# Editing a minibinder against a Rhodospirillales PAS domain-containing protein

The binder covers a target surface where helices, strands and loops meet, mixing hydrophobic side chains with charged ones. The target is a PAS domain-containing protein from Rhodospirillales, possibly just one domain of it.

Target sequence: MDASYSRELEARAEHPTIKRMIALWESKRAGRAAPLRADFDPAEMVFALGDLSLFDIKDNPRRYWCRLDGTRQVELFGVDCTGKHLDEAFSPDYYAIAHKSFTEVADSGLPGLYQRQIPYAGRLIRYEVALLPLSRDGTRIDMLLVVLTPHWD

The starting design has 84 residues and meets the target through its second and third helices and the loop between them.

Starting sequence: MAVTEYERSLFRQIAEARASGDNARAEALYIELFRSLWSEFLNADDDDDDDDDRAADALFFRALGRRWERFLASERRRRRRRRR

This is the structural model for those sequences.
């Protein structure tokens, strides 16, 4: 897999934290389909620790289980989804949006970058998010590293 | 999973380093504590799923992250006062 895809995403990303996380992900990928989960060290991610969430990819059926929800995500949505699936934590309308983008990344193995402005819980929320695929053992994409930066009004 | 005694000890040592003004040591201890917690989140077995423990661990991790952000802001103010 060629690095040009992630470099284009990095260039299009607006928030410096998201740019840095895409670049770090590409560095750890090192020409493979995806980085290993173990390749990431908090010392290299301290600039983003409040922006990160971790999800496991489950199959039969396809679901996304939140291993750790980040500070920015909890603040933006008012929901801590740690230990829950996306479909358990969020309203159907948001779940449909999140599920679609999570599935695009999980199935393609390519990182995703999205800028969204959506109704949520009676207000308009705005954010940028990158979805970064990870592998336990290098054979299958089984986790998503999510980096999200809100735009506060 | 649950916050370990090692991790609680690191947390206490951060407070001690901050109280003594040893901010380089405090920073190193924060990073080590994040490494320990991160490793536990990555490696947590689905079979070890006490939901209350997971929620408490996530709260601890997020609280530590907020303390870290305040620490960095404090360090930036100290560096600005000393730059010339």
């Amino acid at each position: 897999m060629d690095a040009s895809y992630s470099r284009e995403l990095e260039a299009r990303a607006e928030h410096p934290t998201i740019k840095r996380m895409i670049a770090l992900w590409e560095s750890k990928r090192a020409g493979r389909a995806a980085p290993l989960r173990a390749d990431f060290d908090p010392a290299e991610m301290v600039f983003a620790l409040g922006d990160l969430s971790l999800f496991d990819i489950k199959d039969n059926p396809r679901r996304y289980w939140c291993r750790l929800d980040g500070t920015r995500q909890v603040e933006l949505f008012g929901v801590d989804c740690t230990g829950k699936h996306l479909d358990e934590a969020f309203s159907p309308d948001y779940y449909a949006i999140a599920h679609k983008s999570f599935t695009e990344v999980a199935d393609s193995g390519l990182p995703g970058l999205y800028q969204r402005q959506i109704p949520y819980a009676g207000r308009l929320i705005r954010y940028e998010v990158a979805l970064l695929p990870l592998s336990r053992d290098g054979t299958r994409i089984d986790m998503l590293l999510v980096v999200l930066t809100p735009h506060w009004d | 999973m649950a916050v370990t005694e090692y991790e609680r000890s690191l947390f206490r040592q951060i407070a001690e380093a901050r109280a003594s003004g040893d901010n380089a040591r405090a920073e190193a201890l924060y990073i080590e504590l994040f490494r320990s917690l991160w490793s536990e989140f990555l490696n947590a077995d689905d079979d070890d799923d006490d939901d209350d423990d997971r929620a408490a661990d996530a709260l601890f991790f997020r609280a530590l992250g907020r303390r870290w952000e305040r620490f960095l802001a404090s360090e930036r103010r100290r560096r600005r006062r000393r730059r010339r």

All structures and binding changes here are computed, not measured, and reflect how a model rates each variant's interface. Every edit is made in the binder and compared with the parent sequence, the best design up to that point.

## 1. Position 54

Is leucine in place of Arg54 beneficial, detrimental or neutral?

Prediction: Strongly detrimental. Arg54, in the binder's third helix, rests against the target's Trp65, close to the like-charged Arg67. Leucine would remove that repulsion, yet the model cannot place the variant reliably. The contacts do not explain why.

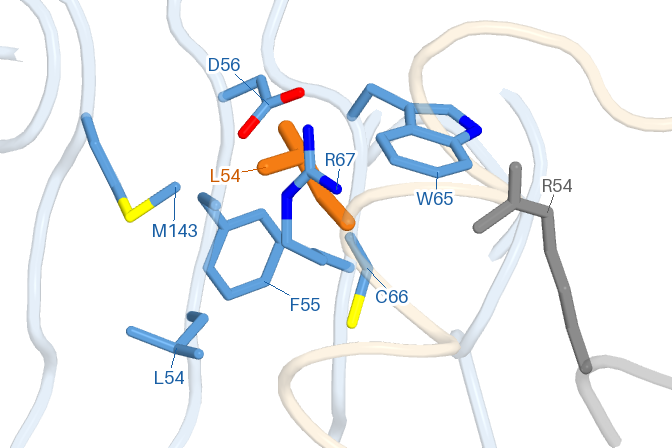
Leucine in place of Arg54, overlaid on the parent's pose near target Trp65 and Arg67, with the old side chain gray, the new one orange and target residues blue. Each close-up shows one of several predicted models, with close polar atoms joined by dashes; the text follows the consensus of the predictions, so the two can differ.

## 2. Position 42

Is glutamate in place of Leu42 likely to hurt the interaction?

Prediction: Yes, it likely hurts badly. Leu42, in the second helix, touches the target's Met143 and makes a backbone hydrogen bond to its Arg37. With glutamate, no dependable binding mode emerges, perhaps because a charge is costly to bury here.

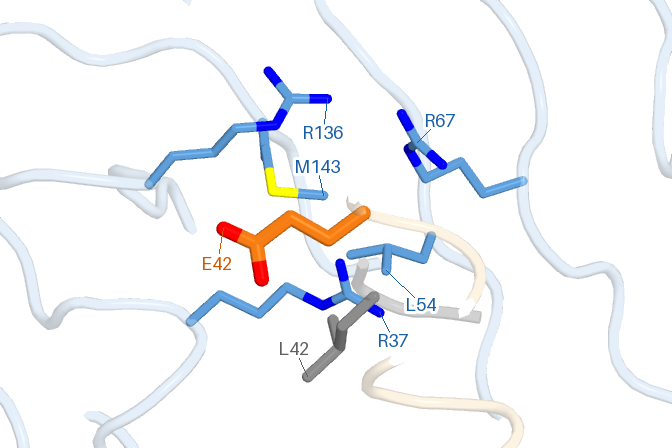
Glutamate in place of Leu42, with target Arg37, Leu54 and Met143.

## 3. Position 69

What is the expected effect of glutamine in place of Glu69?

Prediction: It is expected to diminish binding sharply. Glu69, in the third helix, forms a salt bridge with the target's Arg72. Neutral glutamine only grazes that residue and the target's Leu49, Gly50 and Asp51.

Elsewhere, binder Trp38 loses target Leu52 and Leu54, and binder Arg62 loses its hydrogen bond to the target's Asp69 backbone. Fresh packing against target Val46 and Arg37 does not compensate. The charge pair may help hold the whole binder in position.

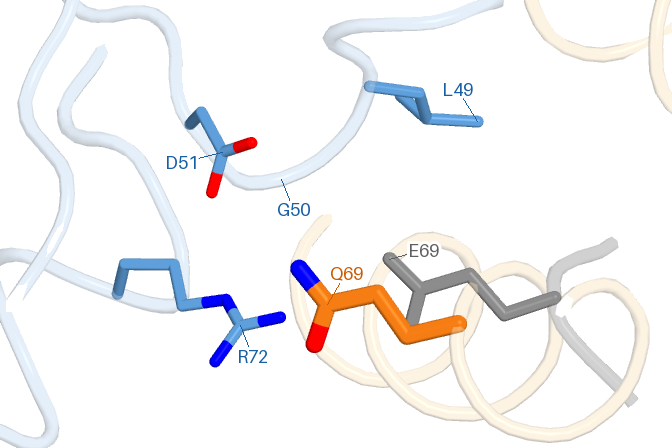
Glutamine in place of Glu69, with target Leu49, Gly50, Asp51 and Arg72.

## 4. Position 44

Would swapping the parent sequence for one with isoleucine in place of Ala44 improve our hit?

Prediction: No, a major setback. Ala44, in the binder's loop, makes a backbone hydrogen bond to the target's Arg67. That bond needs no particular side chain, so it does not explain why the variant's placement becomes uncertain.

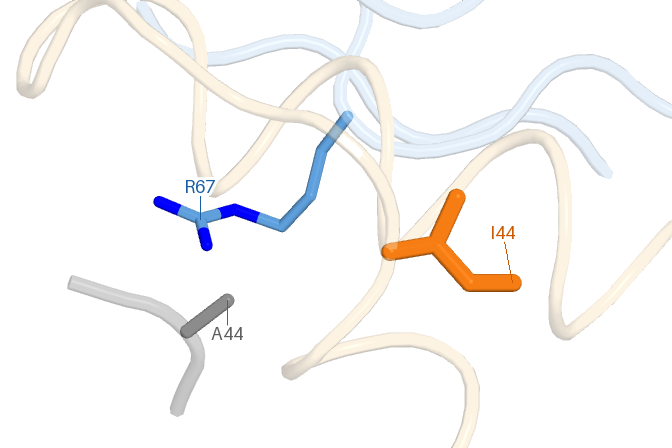
Isoleucine in place of Ala44, overlaid on the parent's pose beside target Arg67.

## 5. Position 35

Is lysine in place of Arg35 an upgrade?

Prediction: No, a steep downgrade. Arg35, in the second helix, forms a salt bridge with the target's Asp41 and leans on its Pro42. Lysine keeps the charge, but the model finds no convincing complex. Arginine's reach and broad, flat tip may matter too.

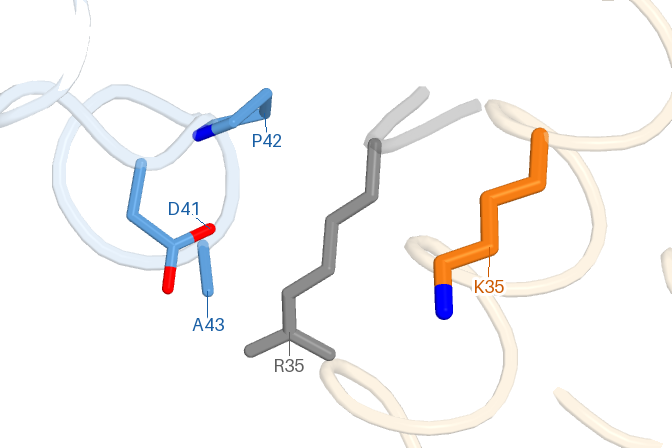
Lysine in place of Arg35, overlaid on the parent's pose near target Asp41 and Pro42.

## 6. Position 68

Would the variant with isoleucine in place of Trp68 bind less well than the parent sequence?

Prediction: Yes, far less well in the model, which cannot settle on a pose. Trp68, in the third helix, lies against the target's Val46 and hydrogen-bonds to its backbone. Isoleucine is smaller and lacks the ring NH, so it probably cannot do both jobs.

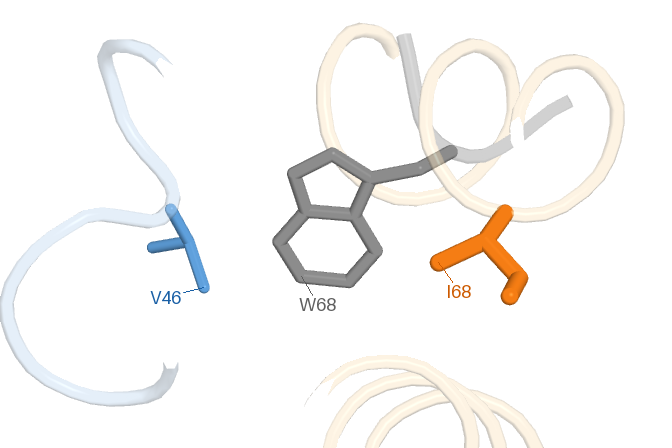
Isoleucine in place of Trp68, overlaid on the parent's pose beside target Val46.

## 7. Position 46

Which label fits phenylalanine in place of Asp46: beneficial, detrimental or neutral?

Prediction: Highly detrimental. Asp46, in the binder's loop, pairs with the target's Lys58 while sitting near its like-charged Asp56. Phenylalanine removes both attraction and repulsion, and leaves no trustworthy pose. The salt bridge seems to outweigh the unfavorable neighbor.

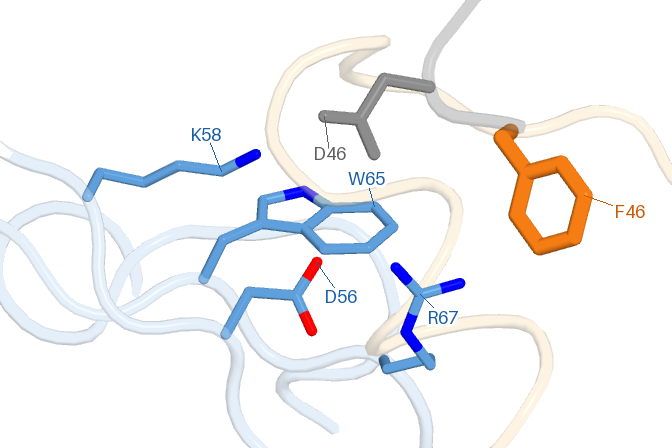
Phenylalanine in place of Asp46, overlaid on the parent's pose near target Asp56 and Lys58.

## 8. Position 62

Could you tell me whether glutamine in place of Arg62 is likely to hurt the interaction?

Prediction: Yes, probably a great deal. From the third helix, Arg62 lies along the target's Gly70, Thr71 and Val74, hydrogen-bonds to its Asp69 backbone and pairs with its Asp80. Shorter, uncharged glutamine is unlikely to sustain this network, and the variant cannot be positioned with confidence.

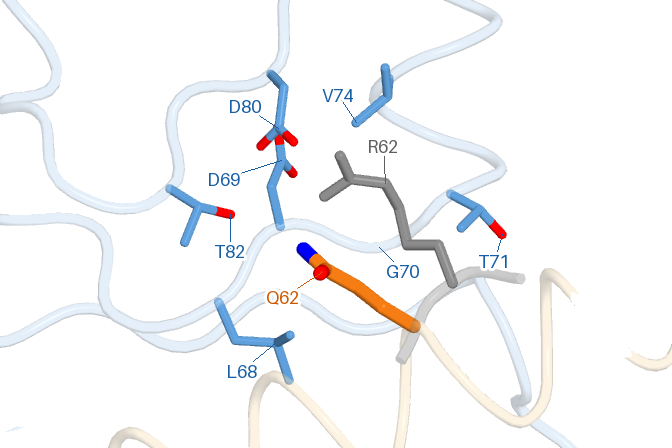
Glutamine in place of Arg62, with target Asp69, Gly70, Thr71, Val74 and Asp80.

## 9. Position 41

In short, what should aspartate in place of Phe41 do to binding?

Prediction: It is expected to weaken binding severely. Phe41, in the second helix, covers the target's Leu68 and makes a backbone hydrogen bond to its Arg67. Aspartate yields no credible arrangement, plausibly because a small charged group cannot replace a ring against leucine.

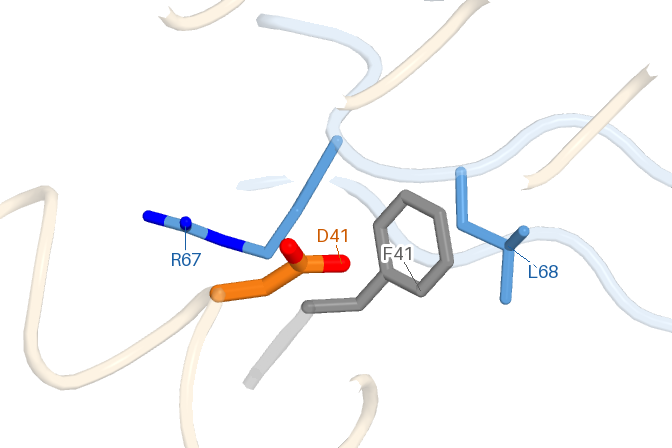
Aspartate in place of Phe41, with target Arg67 and Leu68.

## 10. Position 44

Would adopting leucine in place of Ala44 improve our hit?

Prediction: No, a large setback. Like isoleucine, leucine in this loop leaves the pose unresolved, so branching next to the backbone is unlikely to be the whole problem. Alanine's backbone bond to the target's Arg67 offers no explanation.

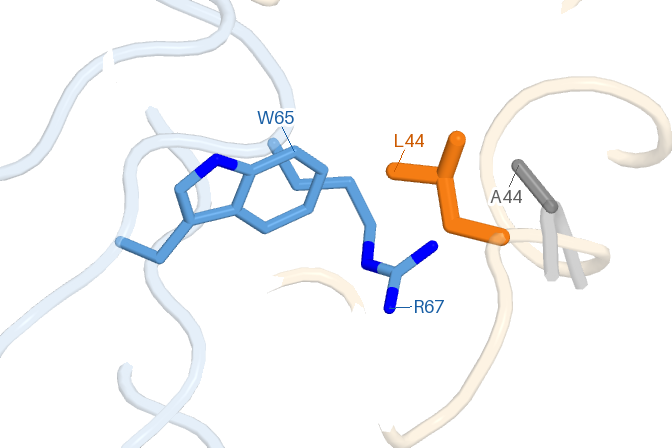
Leucine in place of Ala44, overlaid on the parent's pose near target Trp65 and Arg67.

## 11. Position 42

Is isoleucine in place of Leu42 an upgrade?

Prediction: Yes, an upgrade. Leucine touches the target's Met143 and bonds through the backbone to its Arg37, whereas isoleucine nestles against target Arg37 and Leu54. Taken with the glutamate result, this suggests a hydrophobic site where shape counts. The Ile42 variant becomes the parent sequence.

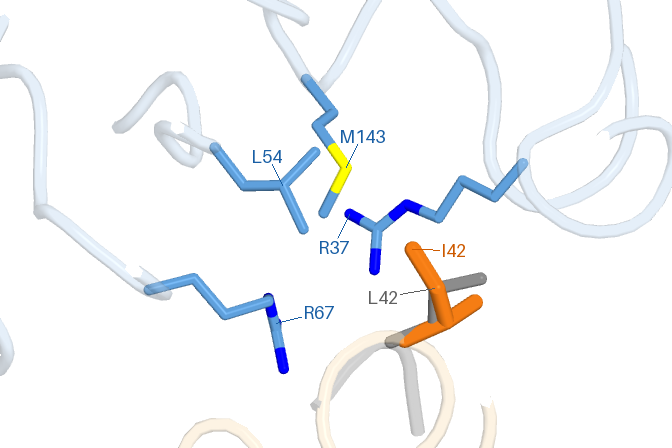
Isoleucine in place of Leu42, with target Arg37, Leu54 and Met143.

## 12. Position 35

Would glutamine in place of Arg35 make the design bind less well?

Prediction: Yes, it is modelled to bind much less well, with no reliable placement. Glutamine cannot form arginine's salt bridge with the target's Asp41. Since lysine also fares poorly, the site appears to favor arginine's shape along with its charge.

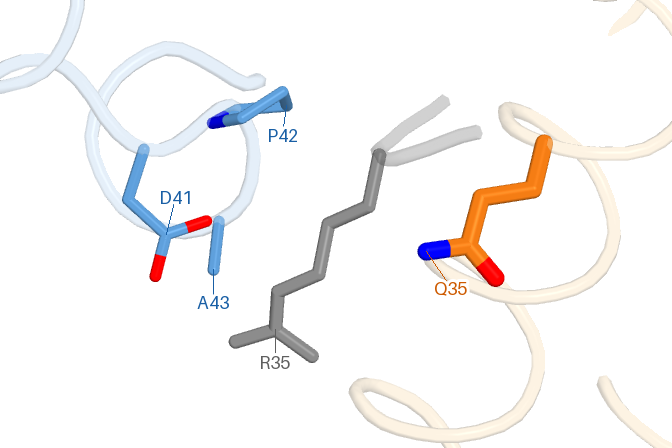
Glutamine in place of Arg35, overlaid on the parent's pose near target Asp41 and Pro42.

## 13. Position 44

Would you label phenylalanine in place of Ala44 beneficial, detrimental or neutral?

Prediction: Very detrimental in this parent sequence. The model again loses track of where the binder sits. The backbone bond to the target's Arg67 should remain chemically possible, so the cause is unclear.

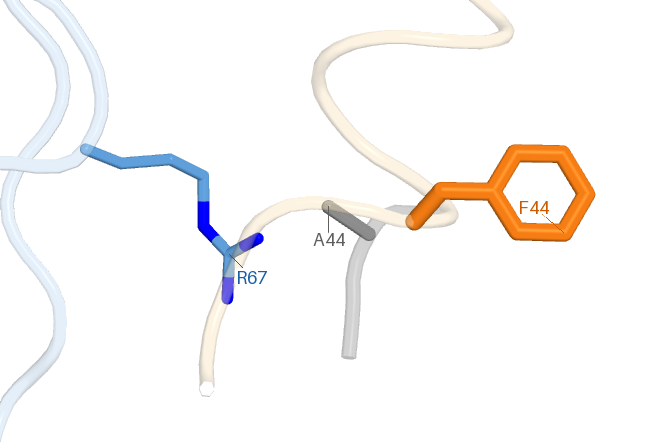
Phenylalanine in place of Ala44, overlaid on the parent's pose beside target Arg67.

## 14. Position 34

Is lysine in place of Phe34 likely to harm the interaction?

Prediction: Yes, the likely harm is large. Phe34, in the second helix, sits against the target's Pro42 and Leu49. Lysine brings a flexible, charged chain to these nonpolar partners, which may be why no well-defined complex results.

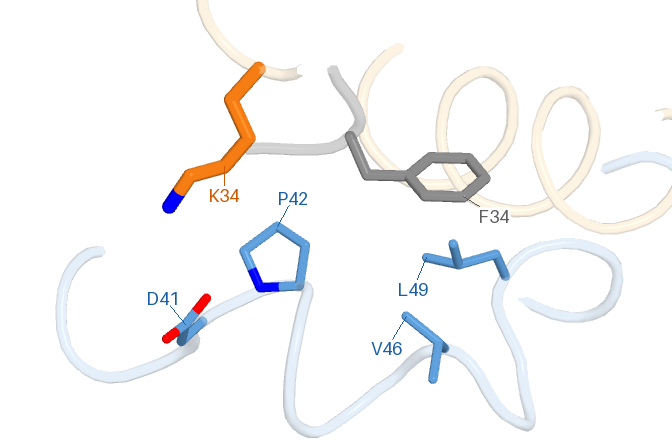
Lysine in place of Phe34, overlaid on the parent's pose near target Pro42, Val46 and Leu49.

## 15. Position 65

What effect is expected from valine in place of Gly65?

Prediction: It is expected to enhance binding. Gly65, in the binder's third helix, has no consistent contact with the target. Valine reaches the target's Leu49, probably filling space at the hydrophobic patch that binder Phe34 also touches. Val65 joins Ile42 in the parent sequence.

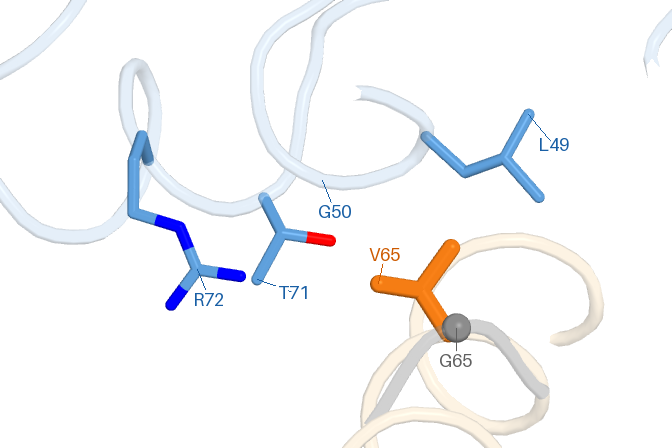
Valine in place of Gly65, with target Leu49, Gly50, Thr71 and Arg72.

## 16. Position 54

Would swapping the current parent sequence for one with leucine in place of Arg54 improve our hit?

Prediction: No, a lateral change. Arginine now rests on the target's Trp65 and Thr82, and leucine does the same, while binder Trp38 gains contact with target Leu68. This edit is far more damaging in the starting design, so the interface with Ile42 and Val65 may be more forgiving. The parent sequence keeps Arg54.

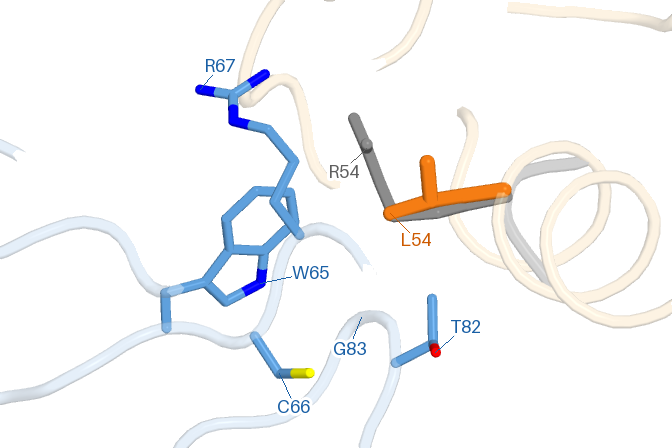
Leucine in place of Arg54, with target Trp65, Arg67 and Thr82.

## 17. Position 55

Is arginine in place of Ala55 an upgrade?

Prediction: No, more of a sidegrade. Ala55, in the third helix, makes no lasting target contact. Arginine lies against the target's Thr82 and hydrogen-bonds to its backbone, but also approaches its positive Lys84. Gain and repulsion may cancel, and the edit is not kept.

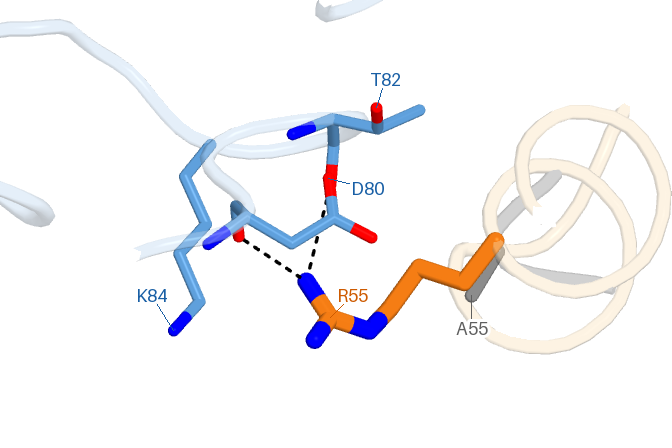
Arginine in place of Ala55, with target Asp80, Thr82 and Lys84.

## 18. Position 44

Would phenylalanine in place of Ala44 make the current parent sequence bind less well?

Prediction: No, it is predicted to bind about as well. Phenylalanine retains the backbone bond to the target's Arg67 and adds no contact, while binder Ile42 loses touch with target Leu54. Only Val65 distinguishes this from the earlier phenylalanine variant, suggesting that tolerance here depends on the rest of the interface. Ala44 stays.

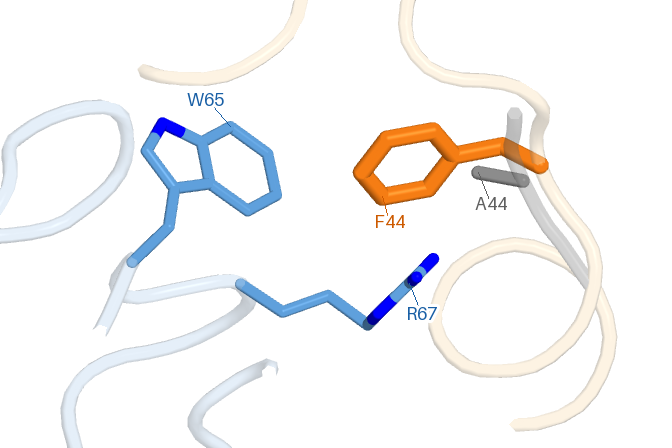
Phenylalanine in place of Ala44, with target Trp65 and Arg67.

## What this target wants from a binder

The best design carries isoleucine in place of Leu42 and valine in place of Gly65. Its predicted interface is confident and rates far above the starting one.

Final sequence: MAVTEYERSLFRQIAEARASGDNARAEALYIELFRSLWSEFINADDDDDDDDDRAADALFFRALVRRWERFLASERRRRRRRRR

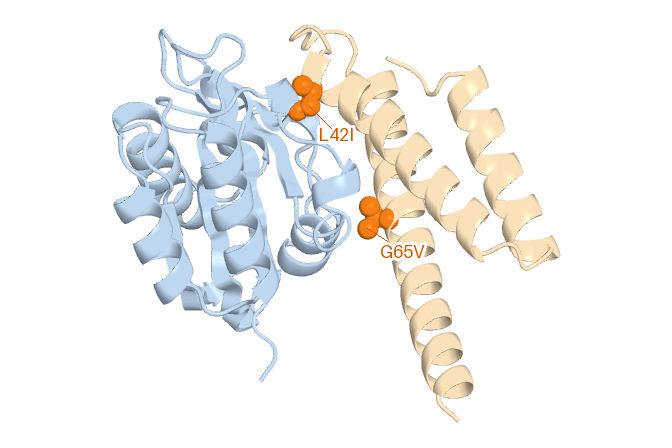
The final complex, with the target pale blue, the binder pale orange and the side chains that differ from the start as orange spheres.

The predictions favor hydrophobic binder residues in the middle of the site: Phe34 on target Pro42 and Leu49, Phe41 on target Leu68, Ile42 on target Arg37 and Leu54, and Val65 on target Leu49. Binder Trp68 supplies both packing and a hydrogen bond at target Val46. Binder Trp38 also packs widely, though no variant tests it.

Around these, the predictions favor matched charges: binder Arg35 with target Asp41, binder Asp46 with target Lys58 and Arg67, binder Arg62 with target Asp80, and binder Glu69 with target Arg72.

They argue against putting charges at binder positions 34, 41 and 42, neutralizing the salt bridges, or exchanging Arg35 for lysine or Trp68 for isoleucine. The edits tried at binder positions 44, 54 and 55 bring no predicted gain, and those at 44 and 54 are tolerated only once both Ile42 and Val65 are present.